# Mutating an antibody Fv against 5-carboxymethyl-2-hydroxymuconate isomerase

The target was 5-carboxymethyl-2-hydroxymuconate isomerase, an enzyme from Gammaproteobacteria. The site was a largely helical surface where acidic side chains lay among hydrophobic ones.

Target sequence: MPHVYLEYTAGVGSDVNFKEASQRLHNTLVEVSGLRLDLVKTRLIRYDSYFVGDCVEPQEFIHLNVSTVSGKAGDDEKRHTISSLLLEVLADIFEPVLRQQKVDISVQITEVPASGYVRIRSTFLEP

Starting Fv: VH: QVQLTESGPGLVAPSQSLSITCTVSGFPLEFYNIHWVRQPPGKGLEWLVVILFGDLQLYNSALKSRLSISKDNSKSQVFLKMNSLQTDDTAMYYCARLRQKRYWGQGTTLTVSS VL: DIELTQSPATLSVTPGDSVSLSCRASQSVGNSLHWYQQKSHESPRLLIKYATTLESGIPSRFSGSGSGTDFTLSINSVETEDFGMYFCQQTRSVPLTFGGGTKLEIK

Predicted structure:
Amino acid sequence: MPHVYLEYTAGVGSDVNFKEASQRLHNTLVEVSGLRLDLVKTRLIRYDSYFVGDCVEPQEFIHLNVSTVSGKAGDDEKRHTISSLLLEVLADIFEPVLRQQKVDISVQITEVPASGYVRIRSTFLEP
Amino acid sequence: QVQLTESGPGLVAPSQSLSITCTVSGFPLEFYNIHWVRQPPGKGLEWLVVILFGDLQLYNSALKSRLSISKDNSKSQVFLKMNSLQTDDTAMYYCARLRQKRYWGQGTTLTVSS
Amino acid sequence: DIELTQSPATLSVTPGDSVSLSCRASQSVGNSLHWYQQKSHESPRLLIKYATTLESGIPSRFSGSGSGTDFTLSINSVETEDFGMYFCQQTRSVPLTFGGGTKLEIK
Repeated sequence: MPHVYLEYTAGVGSDVNFKEASQRLHNTLVEVSGLRLDLVKTRLIRYDSYFVGDCVEPQEFIHLNVSTVSGKAGDDEKRHTISSLLLEVLADIFEPVLRQQKVDISVQITEVPASGYVRIRSTFLEP
Repeated sequence: QVQLTESGPGLVAPSQSLSITCTVSGFPLEFYNIHWVRQPPGKGLEWLVVILFGDLQLYNSALKSRLSISKDNSKSQVFLKMNSLQTDDTAMYYCARLRQKRYWGQGTTLTVSS
Repeated sequence: DIELTQSPATLSVTPGDSVSLSCRASQSVGNSLHWYQQKSHESPRLLIKYATTLESGIPSRFSGSGSGTDFTLSINSVETEDFGMYFCQQTRSVPLTFGGGTKLEIK
């Protein structure tokens, strides 16, 4: 763990280079958190159907959720630092959108209890 | 186009306080972390402080007691204050974005002299 | 704080020479080490990010290597526009720190 969910509405007027965005998000997350890079898993989720506020004006959103085991992303200050740095990555990735559209970008770190998370990894047998 | 521009007093007497403004354009300030870095004449770069999204500020520990940083997103401005200036605070002062894409201001010179 | 020590302080070369500049960190920074060039009266310019990744628009004669505590910037066949100051910077932890610099000058 961590599991990373980069969500955006289909009305965002810029395509995401998924490999580049994931590499930048992973580098930033690992750099300041110390989480293991090989465990970071990112998925990109585009929503074709969505509703924002009262929907009077066109508005889009981009949301990043980083789910990790409680305590692995440090204390409150560390988590705020991580989320702020990830927001900067997203702002840079979507910079043309920020100049041209009404869009909210948000970052959330979600902690889950260790007792609620299990994982295995496949191995190769030696000859 | 991304620009950062520093403005400050130029010449200040010892023991006085410094106030430098960084004005940004070409990006929405509220989504980006702005750093301050200084460079004494003929010497290397010294990182001073960053203002992160929201209210979190992280300071160079050696200078923390004399520094403060704030911003006004509506004016696209970041403010650096430094108290109790000494002659070894003489330097070029830069504001910058230092992660992802790097953008530096042109710098503003501060001379601390009586 | 993580100290970055650059060596040599000054490197005098003839255009066409190949050179290596060293940066040593007081504790591991992983790959969170970046290289800048600074010419007289200019702001620093990023050359290499994350130890080895060439920044867009930077000539391929520049390359970076290393991880952890020992890092090298290499310039293959120095050109006249390459003379100036070179700094390393770490982003592993706050405070972000810079090396003291290496001056690359014409022999």

All structures and binding changes here were computed, not observed. Numbering runs sequentially along each chain rather than following an antibody scheme. Antibody residues are marked heavy or light, and unmarked residues belong to the target. The starting Fv served as the first lead.

## Heavy Phe53→Thr/light Thr91→Arg

Heavy Phe53, in CDR-H2, lay against Ser84 and Leu87, its backbone hydrogen-bonding to His80 and Ser84. Light Thr91, in CDR-L3, hydrogen-bonded to Glu31. This variant was predicted to bind far worse than the current lead. No reliable complex emerged, so lost ring packing and crowding by arginine remained only possibilities.

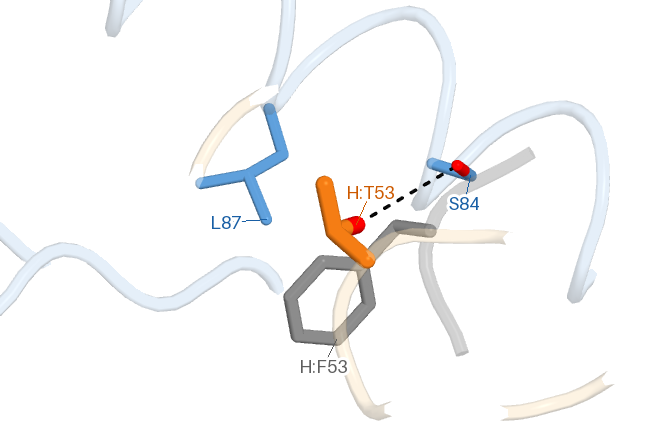
Heavy Phe53→Thr near Ser84 and Leu87, with the old side chain gray, the new one orange and target residues blue. The close-ups each come from a single predicted structure, whose polar contacts are dashed; only those that persist from model to model count as bonds in the text.

## Heavy Phe31→Leu/light Ser32→Leu

Heavy Phe31, in CDR-H1, rested on Leu87, Ala91 and Leu98, while light Ser32, in CDR-L1, hydrogen-bonded to Glu31. The two leucines made for a much poorer predicted binder. Its placement was uncertain, but shrinking a hydrophobic contact and removing a hydroxyl could each have contributed.

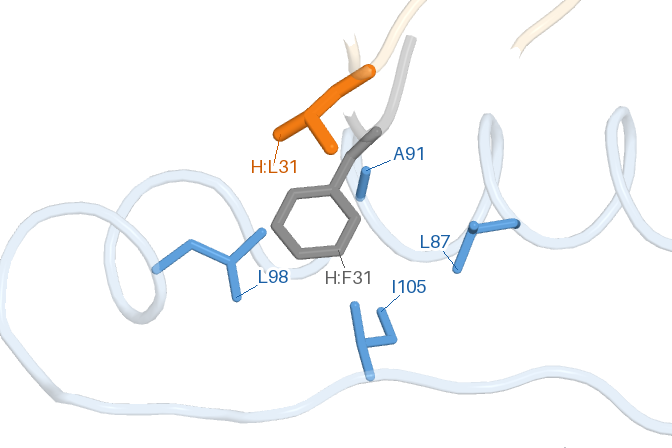
Heavy Phe31→Leu beside Leu87, Ala91, Leu98 and Ile105.

## Heavy Leu56→Asp/light Tyr50→His

Heavy Leu56, in CDR-H2, contacted Glu77, His80 and Thr81, and light Tyr50, in CDR-L2, grazed Glu31. With both swapped, the Fv ended up far weaker in the model. It had no dependable pose. A carboxylate near Glu77 may have been unwelcome, though the mutations could not be separated.

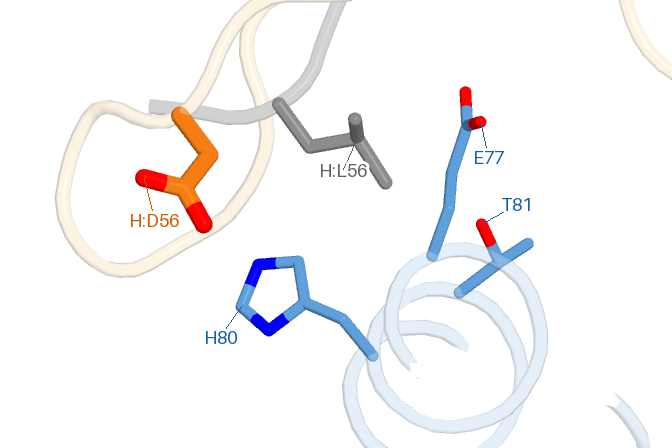
Heavy Leu56→Asp with Glu77, His80 and Thr81.

## Heavy Gln100→Arg

Heavy Gln100, in CDR-H3, hydrogen-bonded to Arg24 and Thr28 and leaned on Val89. When arginine went in, predicted affinity fell sharply. The complex could not be modelled with confidence. Probably the longer side chain fitted poorly, and its positive charge near Arg24 would not have helped.

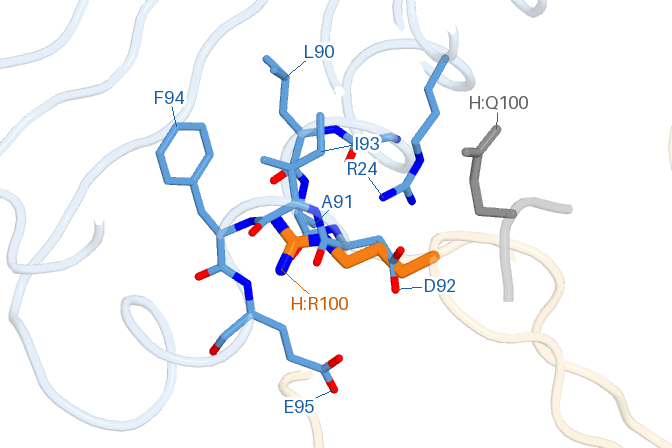
Heavy Gln100→Arg laid onto the earlier design's pose, near Arg24, Val89 and Asp92.

## Light Ser32→Asp

Light Ser32 sat against Glu31 and hydrogen-bonded to it. The aspartate variant was computed to bind much worse. No trustworthy pose resulted, but the chemistry suggested a cause: a hydroxyl able to donate to the glutamate had become a carboxylate that would repel it.

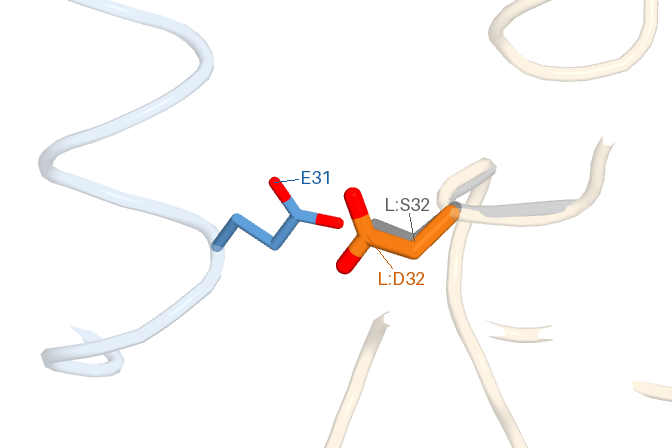
Light Ser32→Asp laid onto the earlier design's pose, beside Glu31.

## Heavy Asn33→Leu

Heavy Asn33, in CDR-H1, hydrogen-bonded to Ser84 and Glu88 through its side chain, and to Glu88 through its backbone. Leucine made for a far better predicted binder, which became the current lead.

Heavy Leu33 kept the backbone bond and the packing on Glu88 while giving up the side-chain bonds. Nearby, heavy Tyr32 traded its contacts with Ala91 for a hydrogen bond to Glu95, heavy Phe53 reached Glu88, and heavy Phe31 left Leu87. The amide's bonds may not have repaid the cost of stripping away its water, whereas leucine could cover the helix without that penalty.

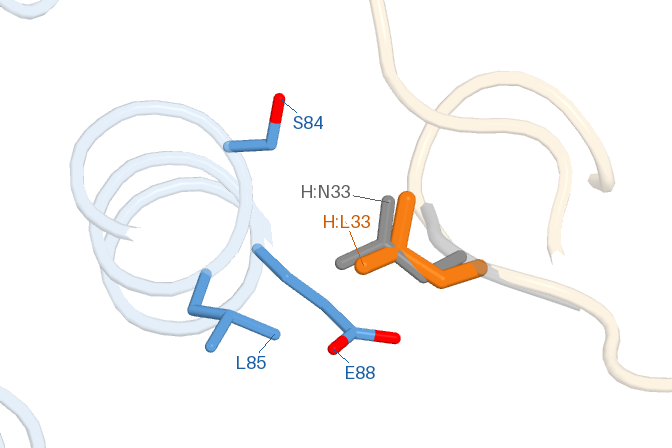
Heavy Asn33→Leu against Ser84, Leu85 and Glu88.

## Heavy Tyr32→Ala/heavy Leu33→Asn

Heavy Tyr32 packed against Glu88 and Asp92 and hydrogen-bonded to Asp92 and Glu95, while heavy Leu33 lay on Glu88. With alanine and asparagine swapped in, modelled binding ended up far weaker. The alanine only brushed Glu88, and the asparagine regained a side-chain bond to it. Undoing the favorable leucine probably accounted for part of the drop, and losing the ring may have added to it.

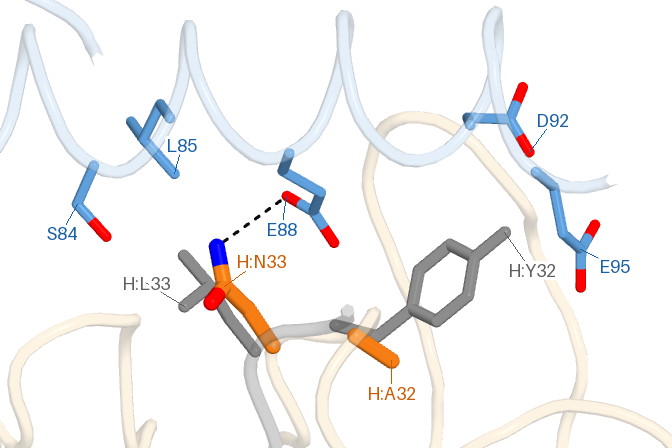
Heavy Tyr32→Ala/heavy Leu33→Asn with Ser84, Leu85, Glu88, Asp92 and Glu95.

## Heavy Phe53→His

In the current lead, heavy Phe53 covered Ser84, Leu87 and Glu88, with a backbone bond to His80. With histidine there, predicted affinity held about level, and the mutation was not kept. The imidazole preserved the packing and added hydrogen bonds to Ser84, while heavy Tyr32 regained Ala91 but lost its bond to Glu95. The new bonds perhaps just offset the cost of burying a more polar ring.

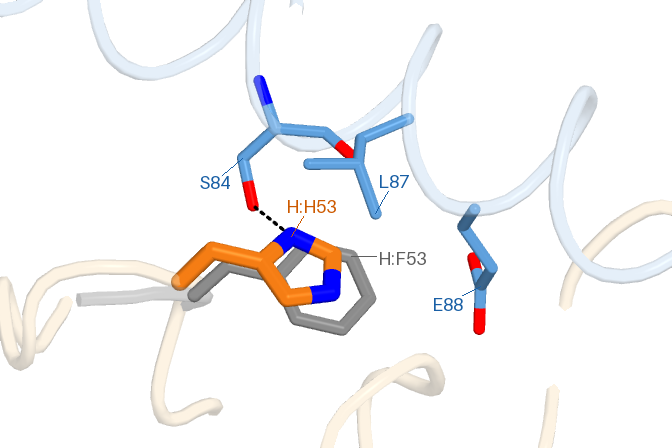
Heavy Phe53→His beside Ser84, Leu87 and Glu88.

## Heavy Phe27→Glu/heavy Gln100→Tyr

Heavy Phe27, in CDR-H1, only skimmed the target's Arg99, and heavy Gln100 still bonded to Arg24 and Thr28. This variant was predicted to bind far worse. The glutamate found no lasting partner, and the tyrosine retained Thr28 and packed on Glu88 and Val89 but lost Arg24. That lost bond may have mattered, as may removing a phenylalanine that commonly supports CDR-H1 from within.

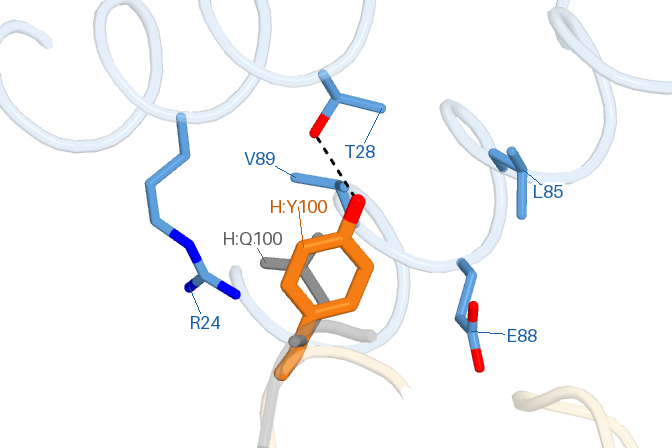
Heavy Gln100→Tyr among Arg24, Thr28, Leu85, Glu88 and Val89.

## Heavy Leu56→Asp/heavy Arg99→Lys

Heavy Leu56 now rested on His80. Heavy Arg99, in CDR-H3, formed a salt bridge with Glu31 and lay along Leu85. The pair made for a worse predicted binder. Lysine kept both interactions and aspartate added a hydrogen bond to His80, so the contacts did not explain the decline.

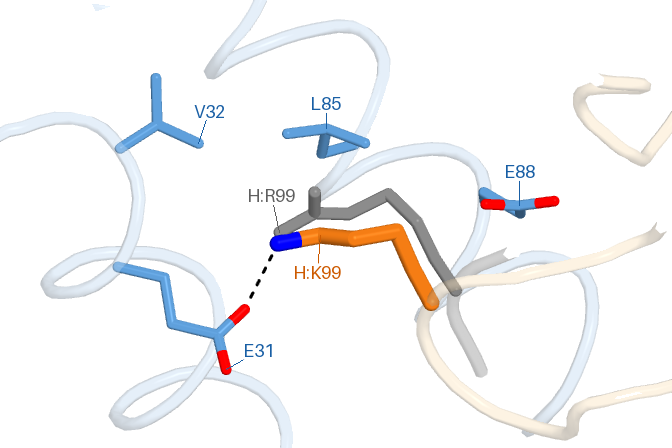
Heavy Arg99→Lys with Glu31, Val32, Leu85 and Glu88.

## Heavy Leu52→Tyr/heavy Gln100→Trp

Heavy Leu52, in CDR-H2, touched Ser84, and heavy Gln100 reached Arg24, Thr28 and Val89. With two aromatics swapped in, the Fv ended up a far weaker binder in the model. No convincing pose was found. Either ring may have been too bulky, in keeping with the earlier large replacements for heavy Gln100.

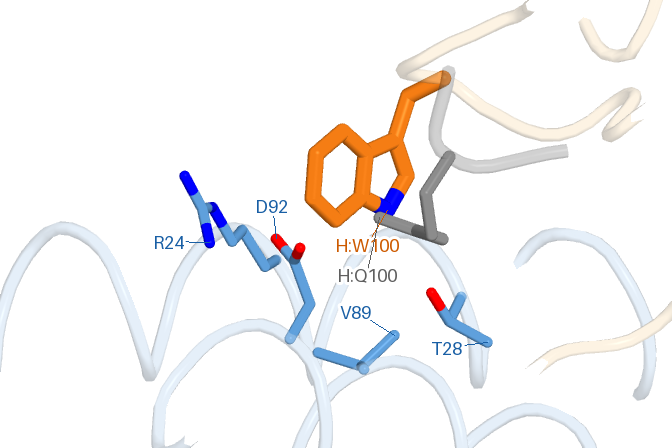
Heavy Gln100→Trp near Arg24, Thr28, Val89 and Asp92.

## Heavy Leu58→His/light Val94→Trp

Heavy Leu58, in CDR-H2, packed against Glu77 and Thr81, and light Val94, in CDR-L3, just reached Thr81. With these mutations, predicted affinity fell. Histidine stayed on Glu77 and hydrogen-bonded to Thr81, while tryptophan spread over Thr81 and Leu85. The added contact brought no net benefit, for reasons the structure left unclear.

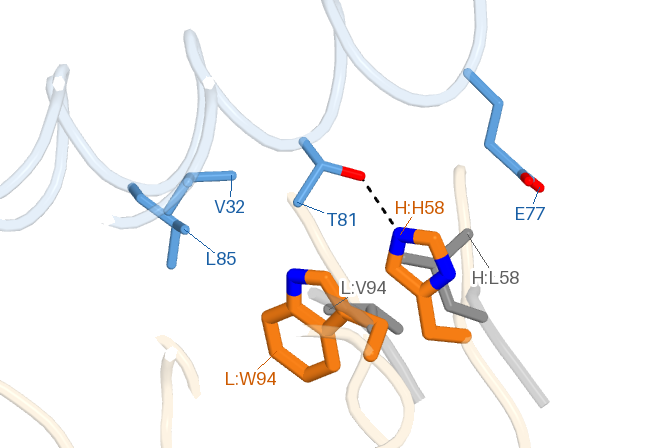
Heavy Leu58→His/light Val94→Trp around Val32, Glu77, Thr81 and Leu85.

## Heavy Phe31→Leu/heavy Leu58→Phe

Heavy Phe31 now contacted Ala91, Glu95 and Leu98, and heavy Leu58 spanned Glu77 and Thr81. This variant was computed to bind worse. Heavy Leu31 no longer reached Glu95, and heavy Phe58 lost Thr81. Both positions stayed hydrophobic, so a poorer match in shape at one or both was the likely cause.

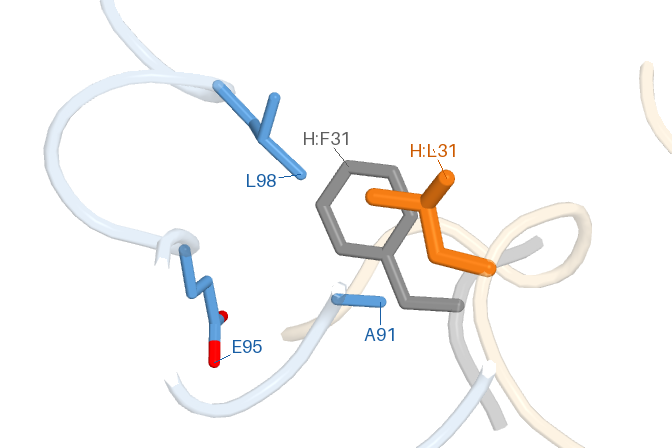
Heavy Phe31→Leu beside Ala91, Glu95 and Leu98.

## Heavy Tyr32→Phe/heavy Phe53→His

Heavy Tyr32 lay on Glu88 and Asp92, hydrogen-bonding to Asp92 and Glu95, and heavy Phe53 covered Ser84, Leu87 and Glu88. Together the mutations made for a better predicted binder, and both were carried forward in the current lead.

Heavy Phe32 made no hydrogen bonds but packed across Glu88, Ala91, Asp92 and Glu95. Heavy His53 again bonded to Ser84, heavy Phe31 reached Ile105, and heavy Gln100 met Asp92. Because histidine alone had been neutral, the gain probably came from the phenylalanine or from the combination. Without its hydroxyl, the ring may have settled better on the helix.

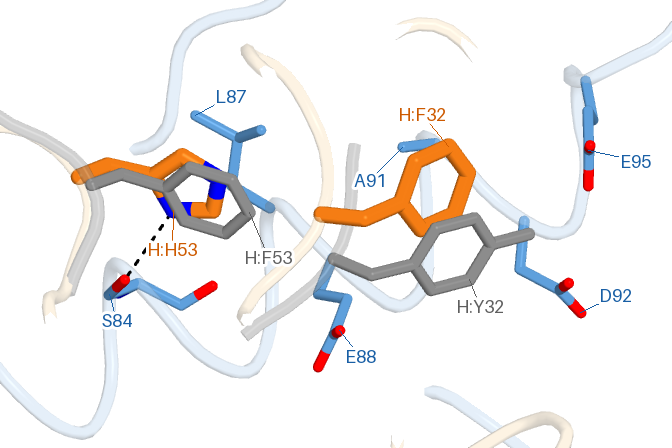
Heavy Tyr32→Phe/heavy Phe53→His along Ser84, Leu87, Glu88, Ala91, Asp92 and Glu95.

## Heavy Phe27→Asp/heavy Arg99→Trp

Heavy Phe27 grazed Glu95, while heavy Arg99 paired with Glu31 and lay along Leu85. With both swapped, the Fv ended up with far weaker predicted binding. Aspartate formed a salt bridge with the target's Arg99 but sat near the like charge of Glu95. Tryptophan packed on Val32, Thr81 and Leu85 at the expense of the Glu31 bridge, and heavy Phe32 slipped off Ala91 and Asp92. The new contacts apparently could not make up for these disruptions.

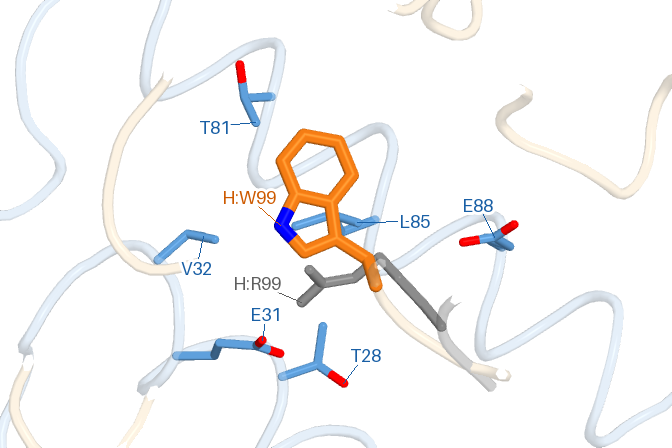
Heavy Arg99→Trp among Thr28, Glu31, Val32, Thr81, Leu85 and Glu88.

## Heavy Leu56→Pro/light Ser32→Leu

Heavy Leu56 rested on His80, and light Ser32 hydrogen-bonded to Glu31. With proline and leucine in place, predicted affinity dropped steeply. Proline kept His80 and gained a backbone bond to it, but heavy His53 lost its side-chain bonds to Ser84 and its packing on Glu88. Light Leu32 scarcely met Glu31. A reshaped CDR-H2, the missing hydroxyl, or both could have been responsible.

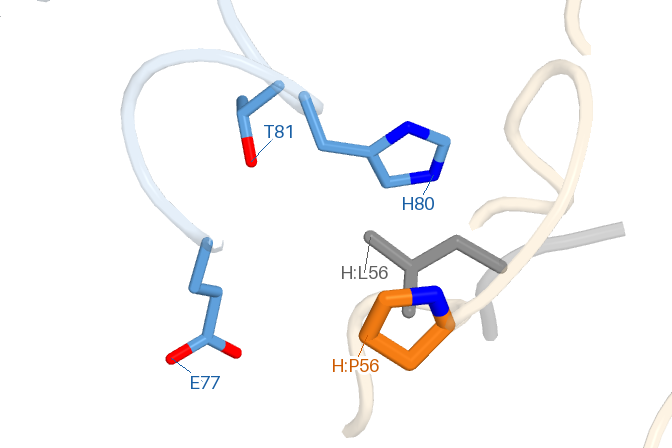
Heavy Leu56→Pro near Glu77, His80 and Thr81.

## The final design

The best design carried heavy Tyr32→Phe/heavy Asn33→Leu/heavy Phe53→His. It had a confidently modelled interface and was predicted to bind far better than the starting Fv.

Final Fv: VH: QVQLTESGPGLVAPSQSLSITCTVSGFPLEFFLIHWVRQPPGKGLEWLVVILHGDLQLYNSALKSRLSISKDNSKSQVFLKMNSLQTDDTAMYYCARLRQKRYWGQGTTLTVSS VL: DIELTQSPATLSVTPGDSVSLSCRASQSVGNSLHWYQQKSHESPRLLIKYATTLESGIPSRFSGSGSGTDFTLSINSVETEDFGMYFCQQTRSVPLTFGGGTKLEIK

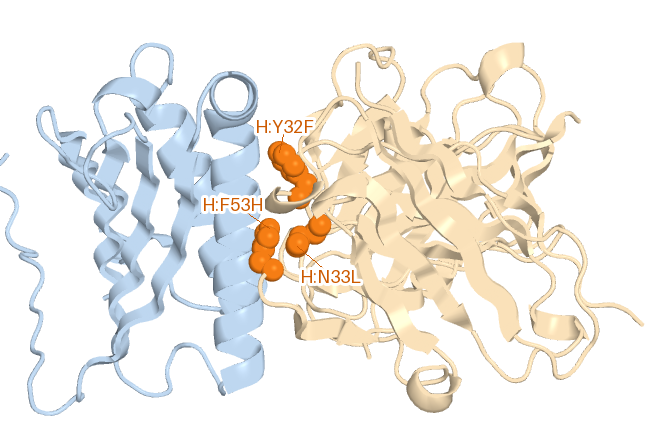
The whole final complex, with the target pale blue, the Fv pale orange and side chains that differ from the start as orange spheres.

## What this target wants from a binder

The predictions favored hydrophobic side chains along the helix bearing Glu88, despite its acidity: leucine at heavy 33, phenylalanine at heavy 32, and the original heavy Phe31 over Ala91, Leu98 and Ile105. Heavy 53 accepted either phenylalanine or histidine against Ser84 and Leu87. The leucines at heavy 52, 56 and 58 were never bettered, though they were changed only alongside other mutations.

Around that packing, the model favored keeping the polar partners. Glu31 took a salt bridge from heavy Arg99 and hydrogen bonds from light Ser32, light Tyr50 and light Thr91. Heavy Arg97 and heavy Lys101, both untested, paired with Asp92, and the neutral heavy Gln100 bonded to Arg24.

The predictions argued against an acid beside Glu31 and an arginine beside Arg24. Less directly, because these came in pairs, they disfavored aromatics at heavy 100, acids at heavy 27 or 56, and leucine at light 32. Extra hydrogen bonds were no guarantee of progress, since both predicted gains came with trading a polar side chain for a nonpolar one of similar size.